Q: The target is the bacterial flagellar basal body rod protein FlgB: MALVGLERALDVLVMRAQVLAGNLANASTPGYLRRDVPFYEAMRTALAGQPLSRVPTRLDMTSAVRGDGNNTTPEKELAALTETSLLYRTILQLTEKGLAQLQAAITEGRRV

The starting nanobody is: EVQLVESGGGLVQAGGSLRLSCVASGIIISRSFIAWYRQPPGNERDWVATIVLGYIYYADSVKGRFTVSRDNAKNTLYLQMNSLEPEDTATYYCWDIGFNIWGQGTLVTVSS

Here is the predicted structure of the unmutated complex.
């Protein structure tokens, strides 16, 4: 697993977490339309190590719109935050393991 | 094992201040997505604030009066509550979104 891909995946996860938390903060804002990251595509691009100059965000036009024009559902935002949180922890652990393996390889090469 | 323990609740007069603590074990708060919720007597839990990797979001009803902070060395999240109103009377919980772990709560009573 390339460390640069893991770092880019963390950037995607941080951006998604901010967007989802922002949706939650606006759950009572009339006319607010939720935003999200095209998550699986952005994660695939990041983990493949491809350049990602910025994490894309998009309005979600598919969720049901309430009488006040707002289309957020706190339960759905929290479910997406749960997914994002768990992946963030996983990718962070992989990053730490990769750094430790690289460090060990450098140390082992110097033991002669 | 992941645990969250809230403390700092009590009785306070309207206009007063309290600081709540959420002490975590089994997780690292600086890497976690944590929310503060409250449950007024006889009512459902209400979202208060969310902290996601240093980014903090507040419900409209508490903006400007409540402040979330953390002490990473103590693995503790704080909720500073100022200008308290009787409507803030509730049991306050911290919640790890990813692991779906709630603390046991701390009661805040604001007298008029």
């Amino acid at each position: 697993m390339a460390l640069v891909g893991l770092e880019r995946a963390l950037d995607v996860l941080v951006m998604r977490a901010q967007v989802l938390a922002g949706n939650l903060a606006n759950a009572s804002t009339p006319g607010y339309l939720r935003r999200d990251v095209p998550f699986y595509e952005a994660m695939r691009t990041a983990l493949a190590g491809q350049p990602l100059s910025r994490v894309p965000t998009r309005l979600d036009m598919t969720s049901a719109v309430r009488g006040d024009g707002n289309n957020t559902t706190p339960e759905k935002e929290l479910a997406a935050l749960t997914e994002t949180s768990l992946l963030y922890r996983t990718i962070l652990q992989l990053t730490e393991k990769g750094l430790a393996q690289l460090q060990a390889a450098i140390t082992e090469g110097r033991r002669v | 094992e992941v645990q969250l323990v809230e403390s700092g609740g009590g009785l306070v007069q309207a206009g007063g201040s309290l600081r709540l603590s959420c002490v975590a074990s089994g997780i690292i708060i600086s890497r976690s997505f944590i929310a503060w919720y409250r449950q007024p007597p006889g009512n459902e839990r209400d979202w208060v604030a969310t902290i996601v990797l240093g980014y903090i979001y507040y419900a409209d009803s508490v903006k400007g009066r409540f402040t979330v902070s953390r002490d990473n060395a103590k693995n503790t999240l704080y909720l500073q509550m100022n200008s308290l109103e009787p409507e803030d009377t509730a049991t306050y919980y911290c919640w790890d979104i990813g692991f779906n772990i709630w603390g046991q709560g701390t009661l805040v009573t604001v007298s008029s």

A: All structures and binding effects discussed here are computed, not measured.

Q: Numbering each chain sequentially, the first variant is Tyr55His/Asp96Asn. Binder Tyr55 in CDR2 rests against target Gln18, and Asp96 in CDR3 forms a salt bridge with target Arg89. How would you characterise the impact on the bound state?

A: It is predicted to be greatly destabilised, and no reliable pose emerges. Removing the charge that pairs with Arg89 may contribute, but the two mutations cannot be separated here.

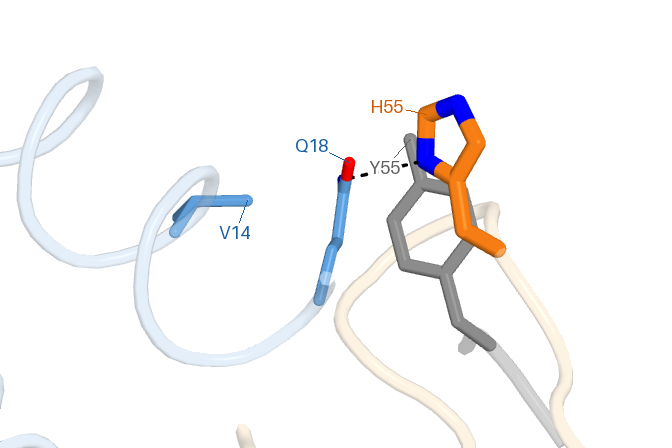
Tyr55His near target Val14 and Gln18, with the old side chain gray, the new one orange and target residues blue. The close-ups each come from a single predicted structure, whose polar contacts are dashed; only those that persist from model to model count as bonds in the text.

Q: State how Tyr55Lys alone, replacing the ring against target Gln18, alters the interaction.

A: The modelled interaction is diminished. Lysine still reaches Gln18, while binder Phe99 loses touch with target Leu86. The local contacts do not explain the decline.

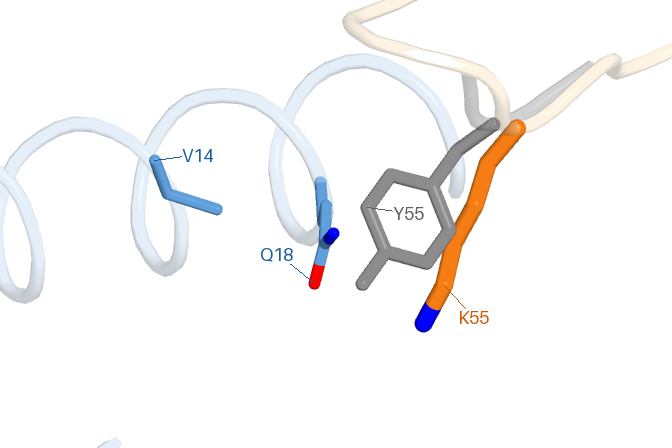
Tyr55Lys beside target Val14 and Gln18.

Q: Binder Val52 in CDR2 touches target Ala17. What would you expect Val52Ile to do to binding strength?

A: Probably weaken it. Isoleucine keeps the Ala17 contact, but binder Phe99 again loses target Leu86. In this sequence, the extra bulk may shift how the nanobody sits.

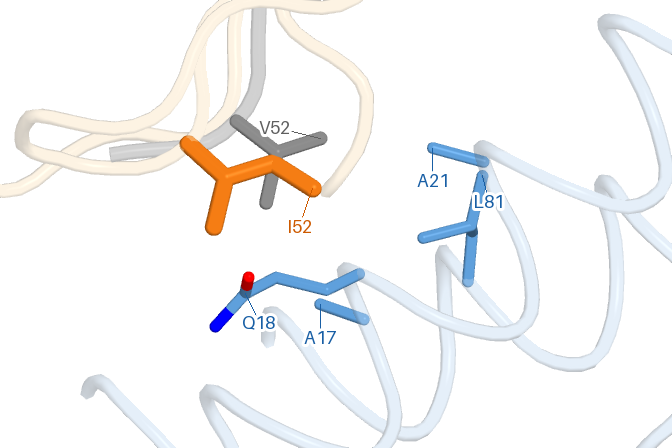
Val52Ile among target Ala17, Gln18, Ala21 and Leu81.

Q: I need a binder at least as good as the parent sequence. Phe33Leu/Tyr55Arg changes the CDR1 ring lying on target Ala17, Leu81, Thr84 and Ser85, and the tyrosine beside target Gln18. Does it clear that bar?

A: No, it is predicted to fall far short, with no dependable placement on the target. Losing Phe33, which spans two helices, is a plausible cause, though either mutation could be responsible.

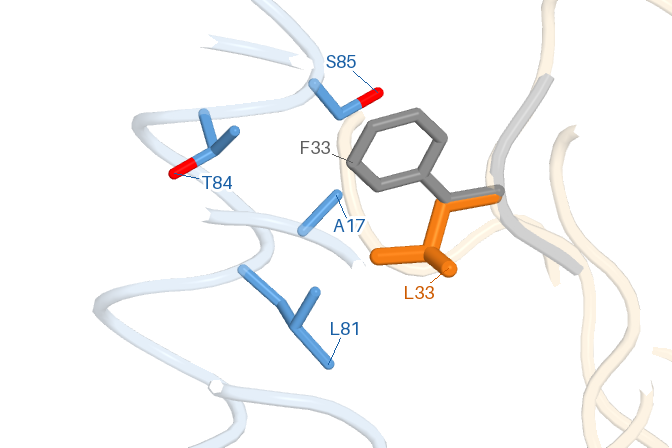
Phe33Leu overlaid on the earlier pose, with target Ala17, Leu81, Thr84 and Ser85.

Q: Tyr55Ser/Asp96Tyr replaces the binder's partners for target Gln18 and Arg89. Where does it stand relative to the parent sequence?

A: Behind it, in the prediction. The nanobody sits differently, and neither new residue holds a steady contact. Giving up both original contacts may favor the move.

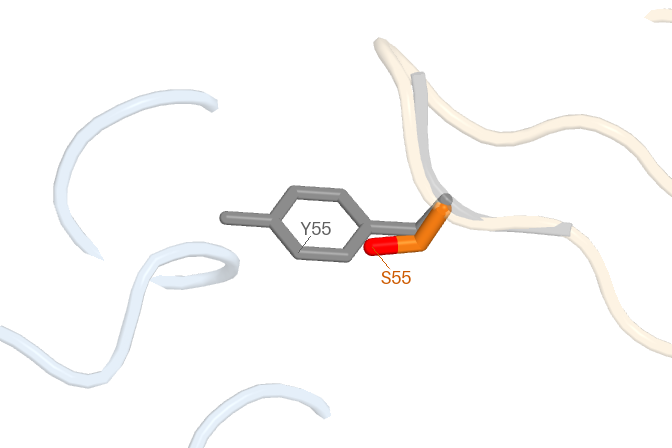
Tyr55Ser, with the earlier binder overlaid on the variant's pose.

Q: Phe33Leu alone swaps out the ring on target Ala17, Leu81, Thr84 and Ser85. What is its impact on the bound state?

A: The computed bound state is severely destabilised, with no credible pose. This mutation is therefore damaging by itself, perhaps because leucine cannot cover the surface that a broad, flat ring does.

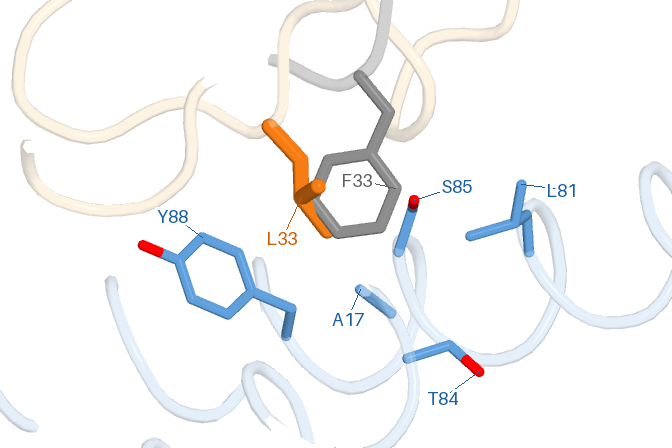
Phe33Leu among target Ala17, Leu81, Thr84, Ser85 and Tyr88.

Q: State how Asp96Gln, which removes the charge paired with target Arg89, alters the interaction.

A: It leaves the predicted strength about the same, and the mutation is not kept. The pose changes and glutamine finds no lasting partner, so another arrangement may make up for the missing salt bridge.

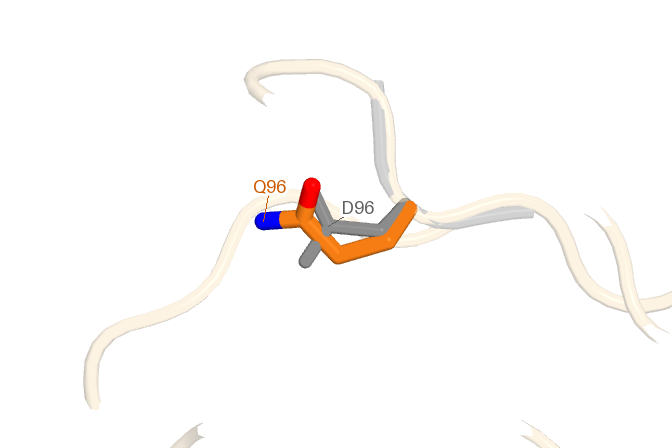
Asp96Gln, with the earlier binder superimposed on the variant's pose.

Q: Binder Thr50 in CDR2 has no steady contact, while Phe99 in CDR3 lies against target Leu86 and Arg89. What would you expect Thr50Ile/Phe99Leu to do to binding?

A: Probably strengthen it, so this becomes the parent sequence. Ile50 reaches target Leu81, Leu99 retains Arg89, and the binder's Gly98 backbone hydrogen-bonds to target Ser85. Binder Ser32 and Ile97 lose hydrogen bonds, and Phe33 leaves Leu81. Placing a hydrophobic side chain against that leucine may outweigh these losses, although neither mutation is tested alone.

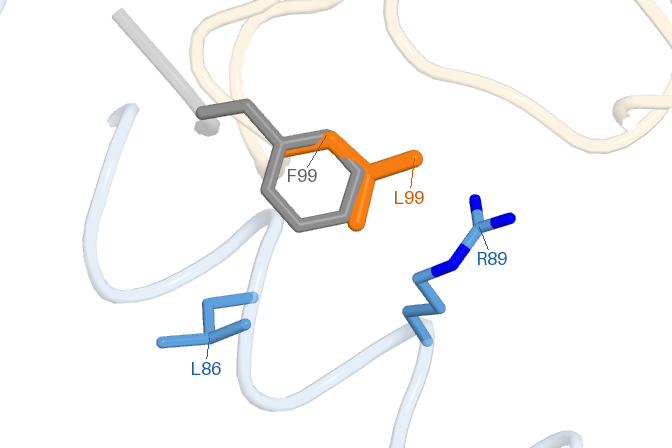
Phe99Leu beside target Leu86 and Arg89.

Q: Binder Ser32 in CDR1 now only grazes target Arg89, and Trp95 in CDR3 brushes target Leu78 and Thr82. Is Ser32Ala/Trp95Tyr at least as good as the parent sequence?

A: Yes, it roughly matches it in the prediction, but is not adopted. Ala32 still grazes Arg89, and Tyr95 has no stable contact. Binder Tyr57 gains a hydrogen bond to the target's Gln18 backbone, possibly offsetting the loss of the new Ile50 and Gly98 contacts.

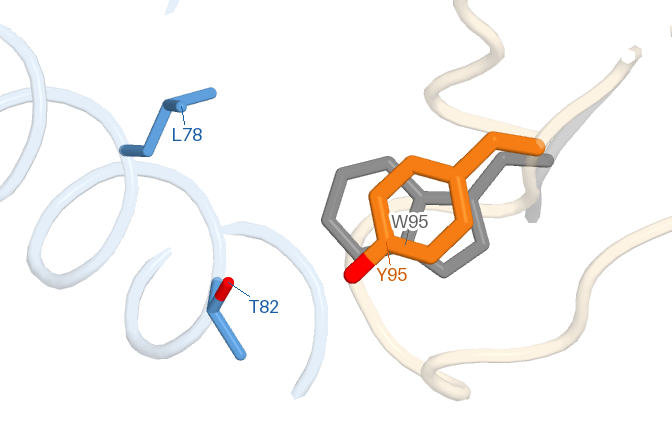
Trp95Tyr near target Leu78 and Thr82.

Q: Val52Ile/Ile97Val changes the valine on target Ala17 and the CDR3 isoleucine on target Leu81, Thr82 and Ser85. Where does it stand?

A: Level with the parent sequence, as modelled, and it is not carried forward. Both positions keep their partners, as might be expected of such similar branched side chains. Binder Ser32 regains its hydrogen bond to target Arg89, while Phe33 loses target Thr84.

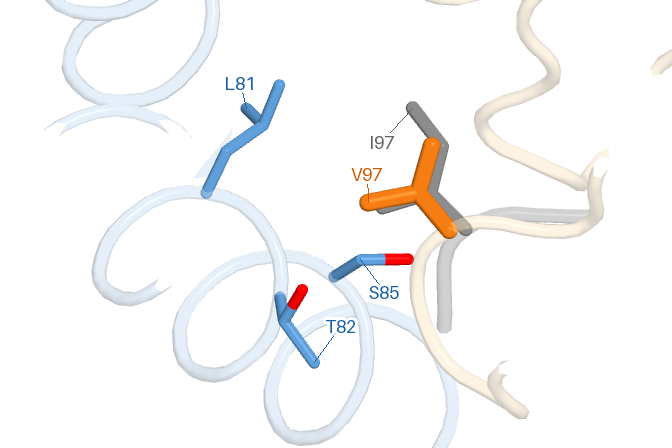
Ile97Val against target Leu81, Thr82 and Ser85.

Q: Binder Tyr55 still rests on target Gln18. How would you characterise the impact of Tyr55Lys with Ile50 and Leu99 present?

A: The bound state is predicted to be stabilised, and Lys55 joins the parent sequence. It keeps the Gln18 contact. Binder Ser32 bonds to target Arg89, Phe33 reaches target Val14, and Val52 meets Gln18, while some contacts with target Thr84, Ser85 and Tyr88 disappear. This mutation hurt earlier, so its value seems to depend on how the rest of the interface settles.

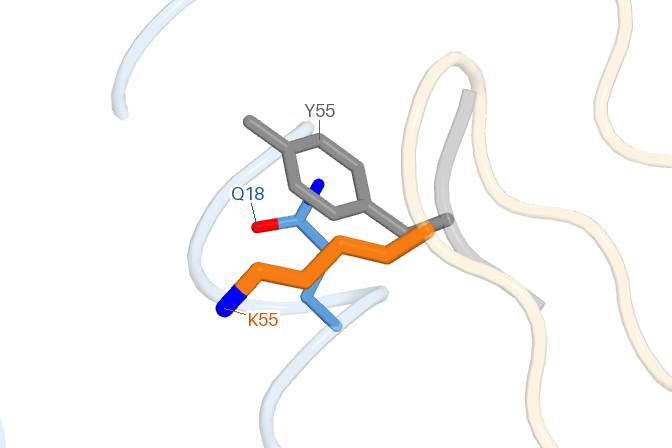
Tyr55Lys beside target Gln18.

Q: In CDR1, binder Arg31 lies on target Leu92 and forms a salt bridge with target Glu96, while Ser32 hydrogen-bonds to target Arg89. State how Arg31Tyr/Ser32Phe alters the interaction.

A: The computed interaction is sharply diminished. Tyr31 has no steady partner, Phe32 takes over Leu92, and binder Ile50 shifts from target Leu81 to Leu24. The rings probably cannot replace two polar links to charged residues.

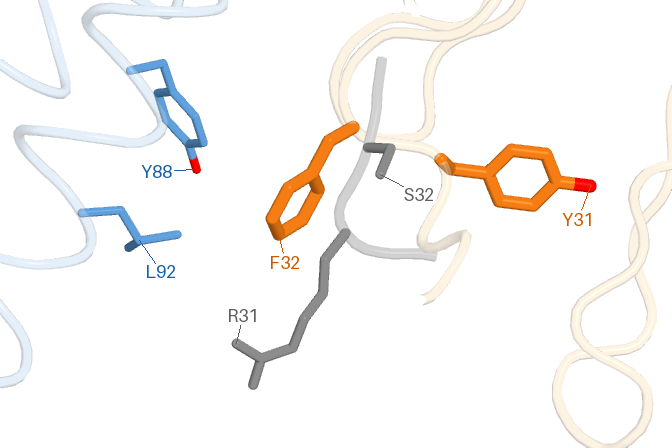
Arg31Tyr/Ser32Phe near target Tyr88 and Leu92, with the earlier binder overlaid on the variant's pose.

Q: Binder Val52 now touches both target Ala17 and Gln18. What would you expect Val52Ile to do to binding here?

A: Probably strengthen it, and it enters the parent sequence. Ile52 keeps both contacts and its backbone hydrogen-bonds to Gln18, while the binder's Arg31 backbone bonds to target Tyr88. The mutations already adopted may position the loop to accommodate a carbon that was unwelcome in the starting design.

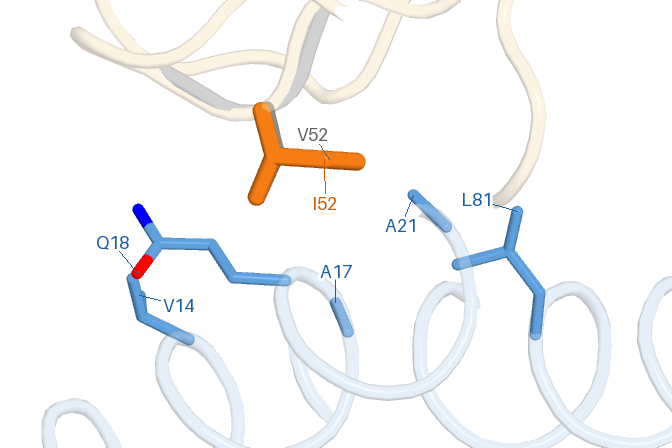
Val52Ile among target Val14, Ala17, Gln18, Ala21 and Leu81.

Q: Binder Phe33 now covers target Val14, Ala17, Ser85 and Tyr88. Does Phe33Pro at least match the parent sequence?

A: No, it is predicted to fall far short, and no trustworthy pose appears. Proline removes the aromatic surface and constrains the backbone, either of which could spoil the fit.

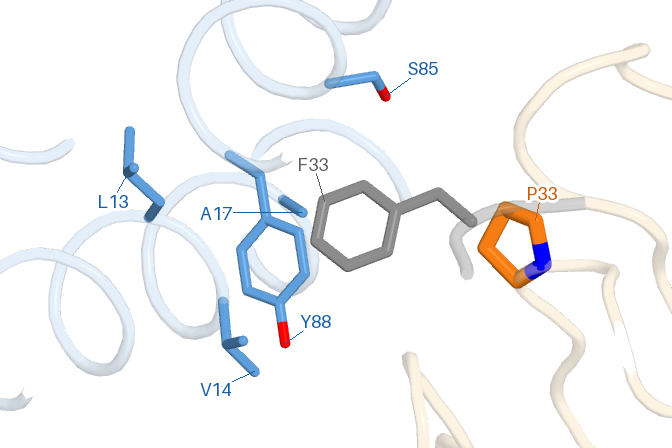
Phe33Pro among target Leu13, Val14, Ala17, Ser85 and Tyr88.

Q: Ile52Lys replaces the residue nestled against target Ala17 and Gln18. Where does it stand relative to the parent sequence?

A: Far behind in predicted binding, without a well-defined pose. A long, charged side chain probably suits this snug spot beside alanine poorly.

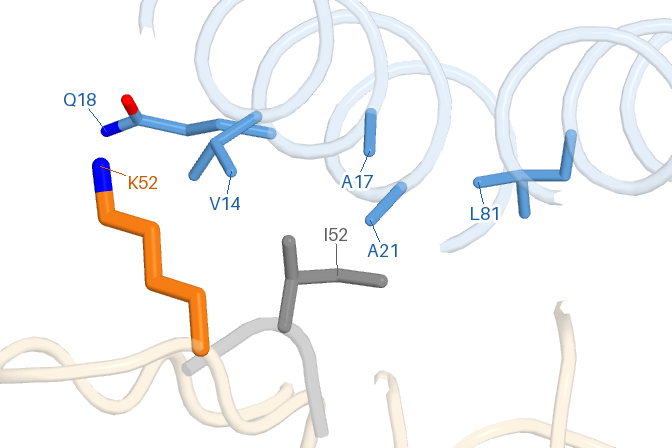
Ile52Lys among target Val14, Ala17, Gln18, Ala21 and Leu81.

Q: Binder Ser32 bonds to target Arg89. Tyr57 in CDR2 lies along target Gln18, Ala21, Gly22 and Ala25, hydrogen-bonding to the Gln18 backbone. What is the impact of Ser32Asp/Tyr57Phe on the bound state?

A: It is heavily destabilised in the model. Asp32 pairs with target Arg44 and Phe57 meets target Leu94, both outside the original site. Binder Trp95 loses target Leu78, and Asp96 loses its salt bridge. The missing tyrosine hydroxyl, the added charge or both could be responsible.

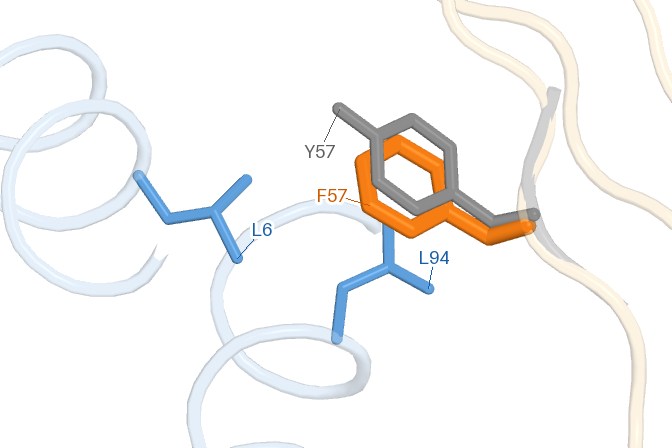
Tyr57Phe near target Leu6 and Leu94, with the earlier binder overlaid on the variant's pose.

Q: Binder Ile97 sits against target Thr82 and Ser85. State how Ile97Phe alters the interaction.

A: The predicted interaction is diminished. The ring contacts target Leu78 and Leu81 instead, and binder Arg31 loses its backbone bond to target Tyr88. Despite finding hydrophobic partners, phenylalanine may be too bulky for the space isoleucine fills.

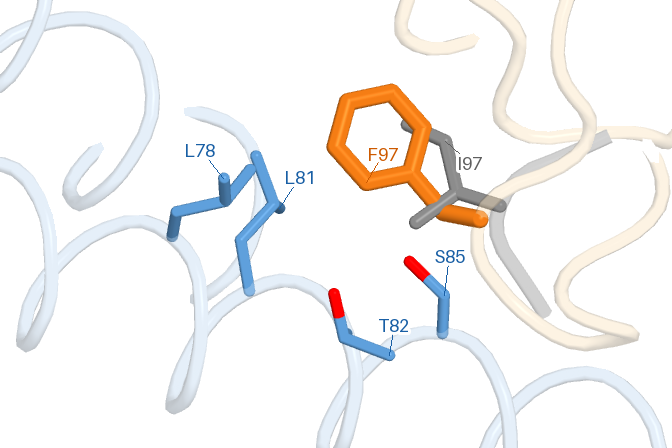
Ile97Phe among target Leu78, Leu81, Thr82 and Ser85.

Q: Binder Arg31 engages target Tyr88, Leu92 and Glu96, while Gly98 in CDR3 skims target Ser85 and Leu86. What would you expect Arg31Met/Gly98Arg to do to binding?

A: Probably weaken it greatly. The nanobody adopts another pose, with Met31 lacking a steady contact and Arg98 against target Tyr40. Losing the Glu96 salt bridge and crowding the glycine's position are both plausible causes.

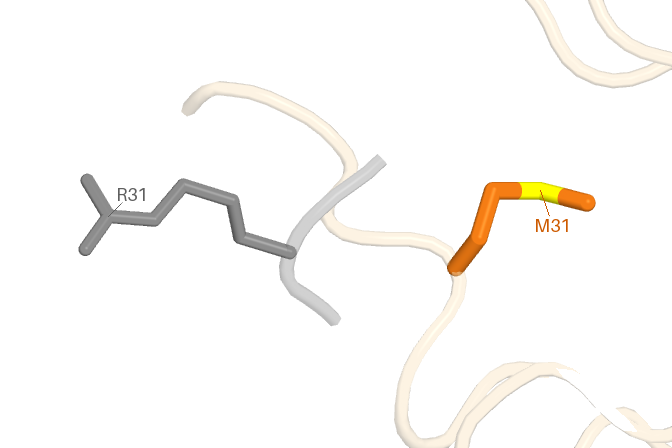
Arg31Met, with the earlier binder superimposed on the variant's pose.

Q: Phe33Tyr/Ile97Gln changes the ring on target Val14, Ala17, Ser85 and Tyr88, and the isoleucine on target Thr82 and Ser85. Is it at least as good as the parent sequence?

A: No, the prediction puts it far below, with no convincing pose. Both mutations add polar groups that may be costly to bury, though their shares of the loss are unknown.

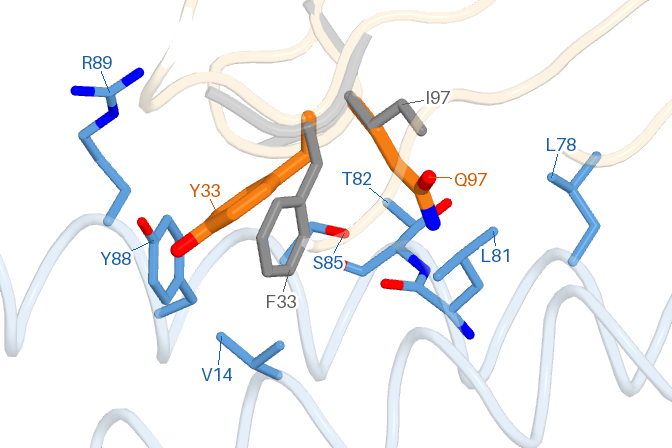
Phe33Tyr/Ile97Gln overlaid on the earlier pose, with target Val14, Leu78, Leu81, Thr82, Ser85, Tyr88 and Arg89.

Q: Which design comes out best overall?

A: The one carrying Thr50Ile/Val52Ile/Tyr55Lys/Phe99Leu, which has a confidently modelled interface and is predicted to bind far better than the start. Its sequence is: EVQLVESGGGLVQAGGSLRLSCVASGIIISRSFIAWYRQPPGNERDWVAIIILGKIYYADSVKGRFTVSRDNAKNTLYLQMNSLEPEDTATYYCWDIGLNIWGQGTLVTVSS

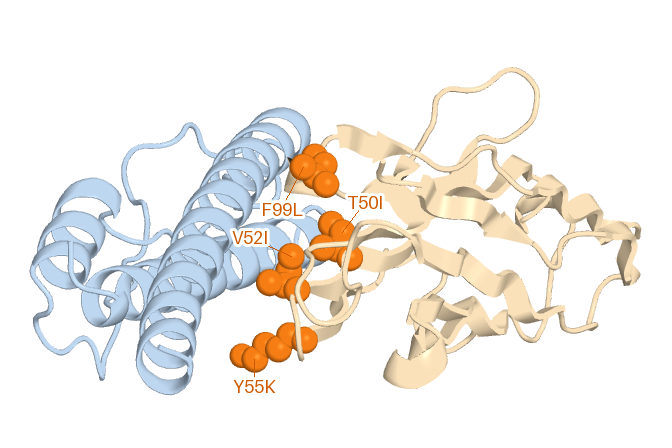
The whole final complex, with the target pale blue, the binder pale orange and side chains that differ from the start as orange spheres.

Q: What does this target want from a binder?

A: The predictions favor close hydrophobic packing across two helices, with polar links alongside. At the centre, they favor binder Phe33 over target Val14, Ala17, Ser85 and Tyr88. Branched aliphatic residues surround it: Ile50 on target Leu81, Ile52 on target Ala17 and Gln18, and Ile97 on target Thr82 and Ser85, where valine also appears tolerated.

Binder Tyr57 and framework Trp47 cover the target stretch from Gln18 to Ala25, Trp95 meets target Leu78, and Lys55 and Leu99 rest on target Gln18 and Arg89 respectively. Charges are matched, with binder Arg31 facing target Glu96, and Asp96 joining Ser32 at target Arg89, although glutamine at 96 fares similarly in another pose.

The predictions disfavor leucine or proline at binder position 33, lysine at 52 and phenylalanine at 97. Variants replacing Arg31 or Tyr57, or making 33 and 97 more polar, also fare badly, but that evidence comes only from paired mutations. Context matters too: Tyr55Lys and Val52Ile each lower predicted binding in the starting design and raise it later, so a modest mutation can be worth revisiting once the interface has changed.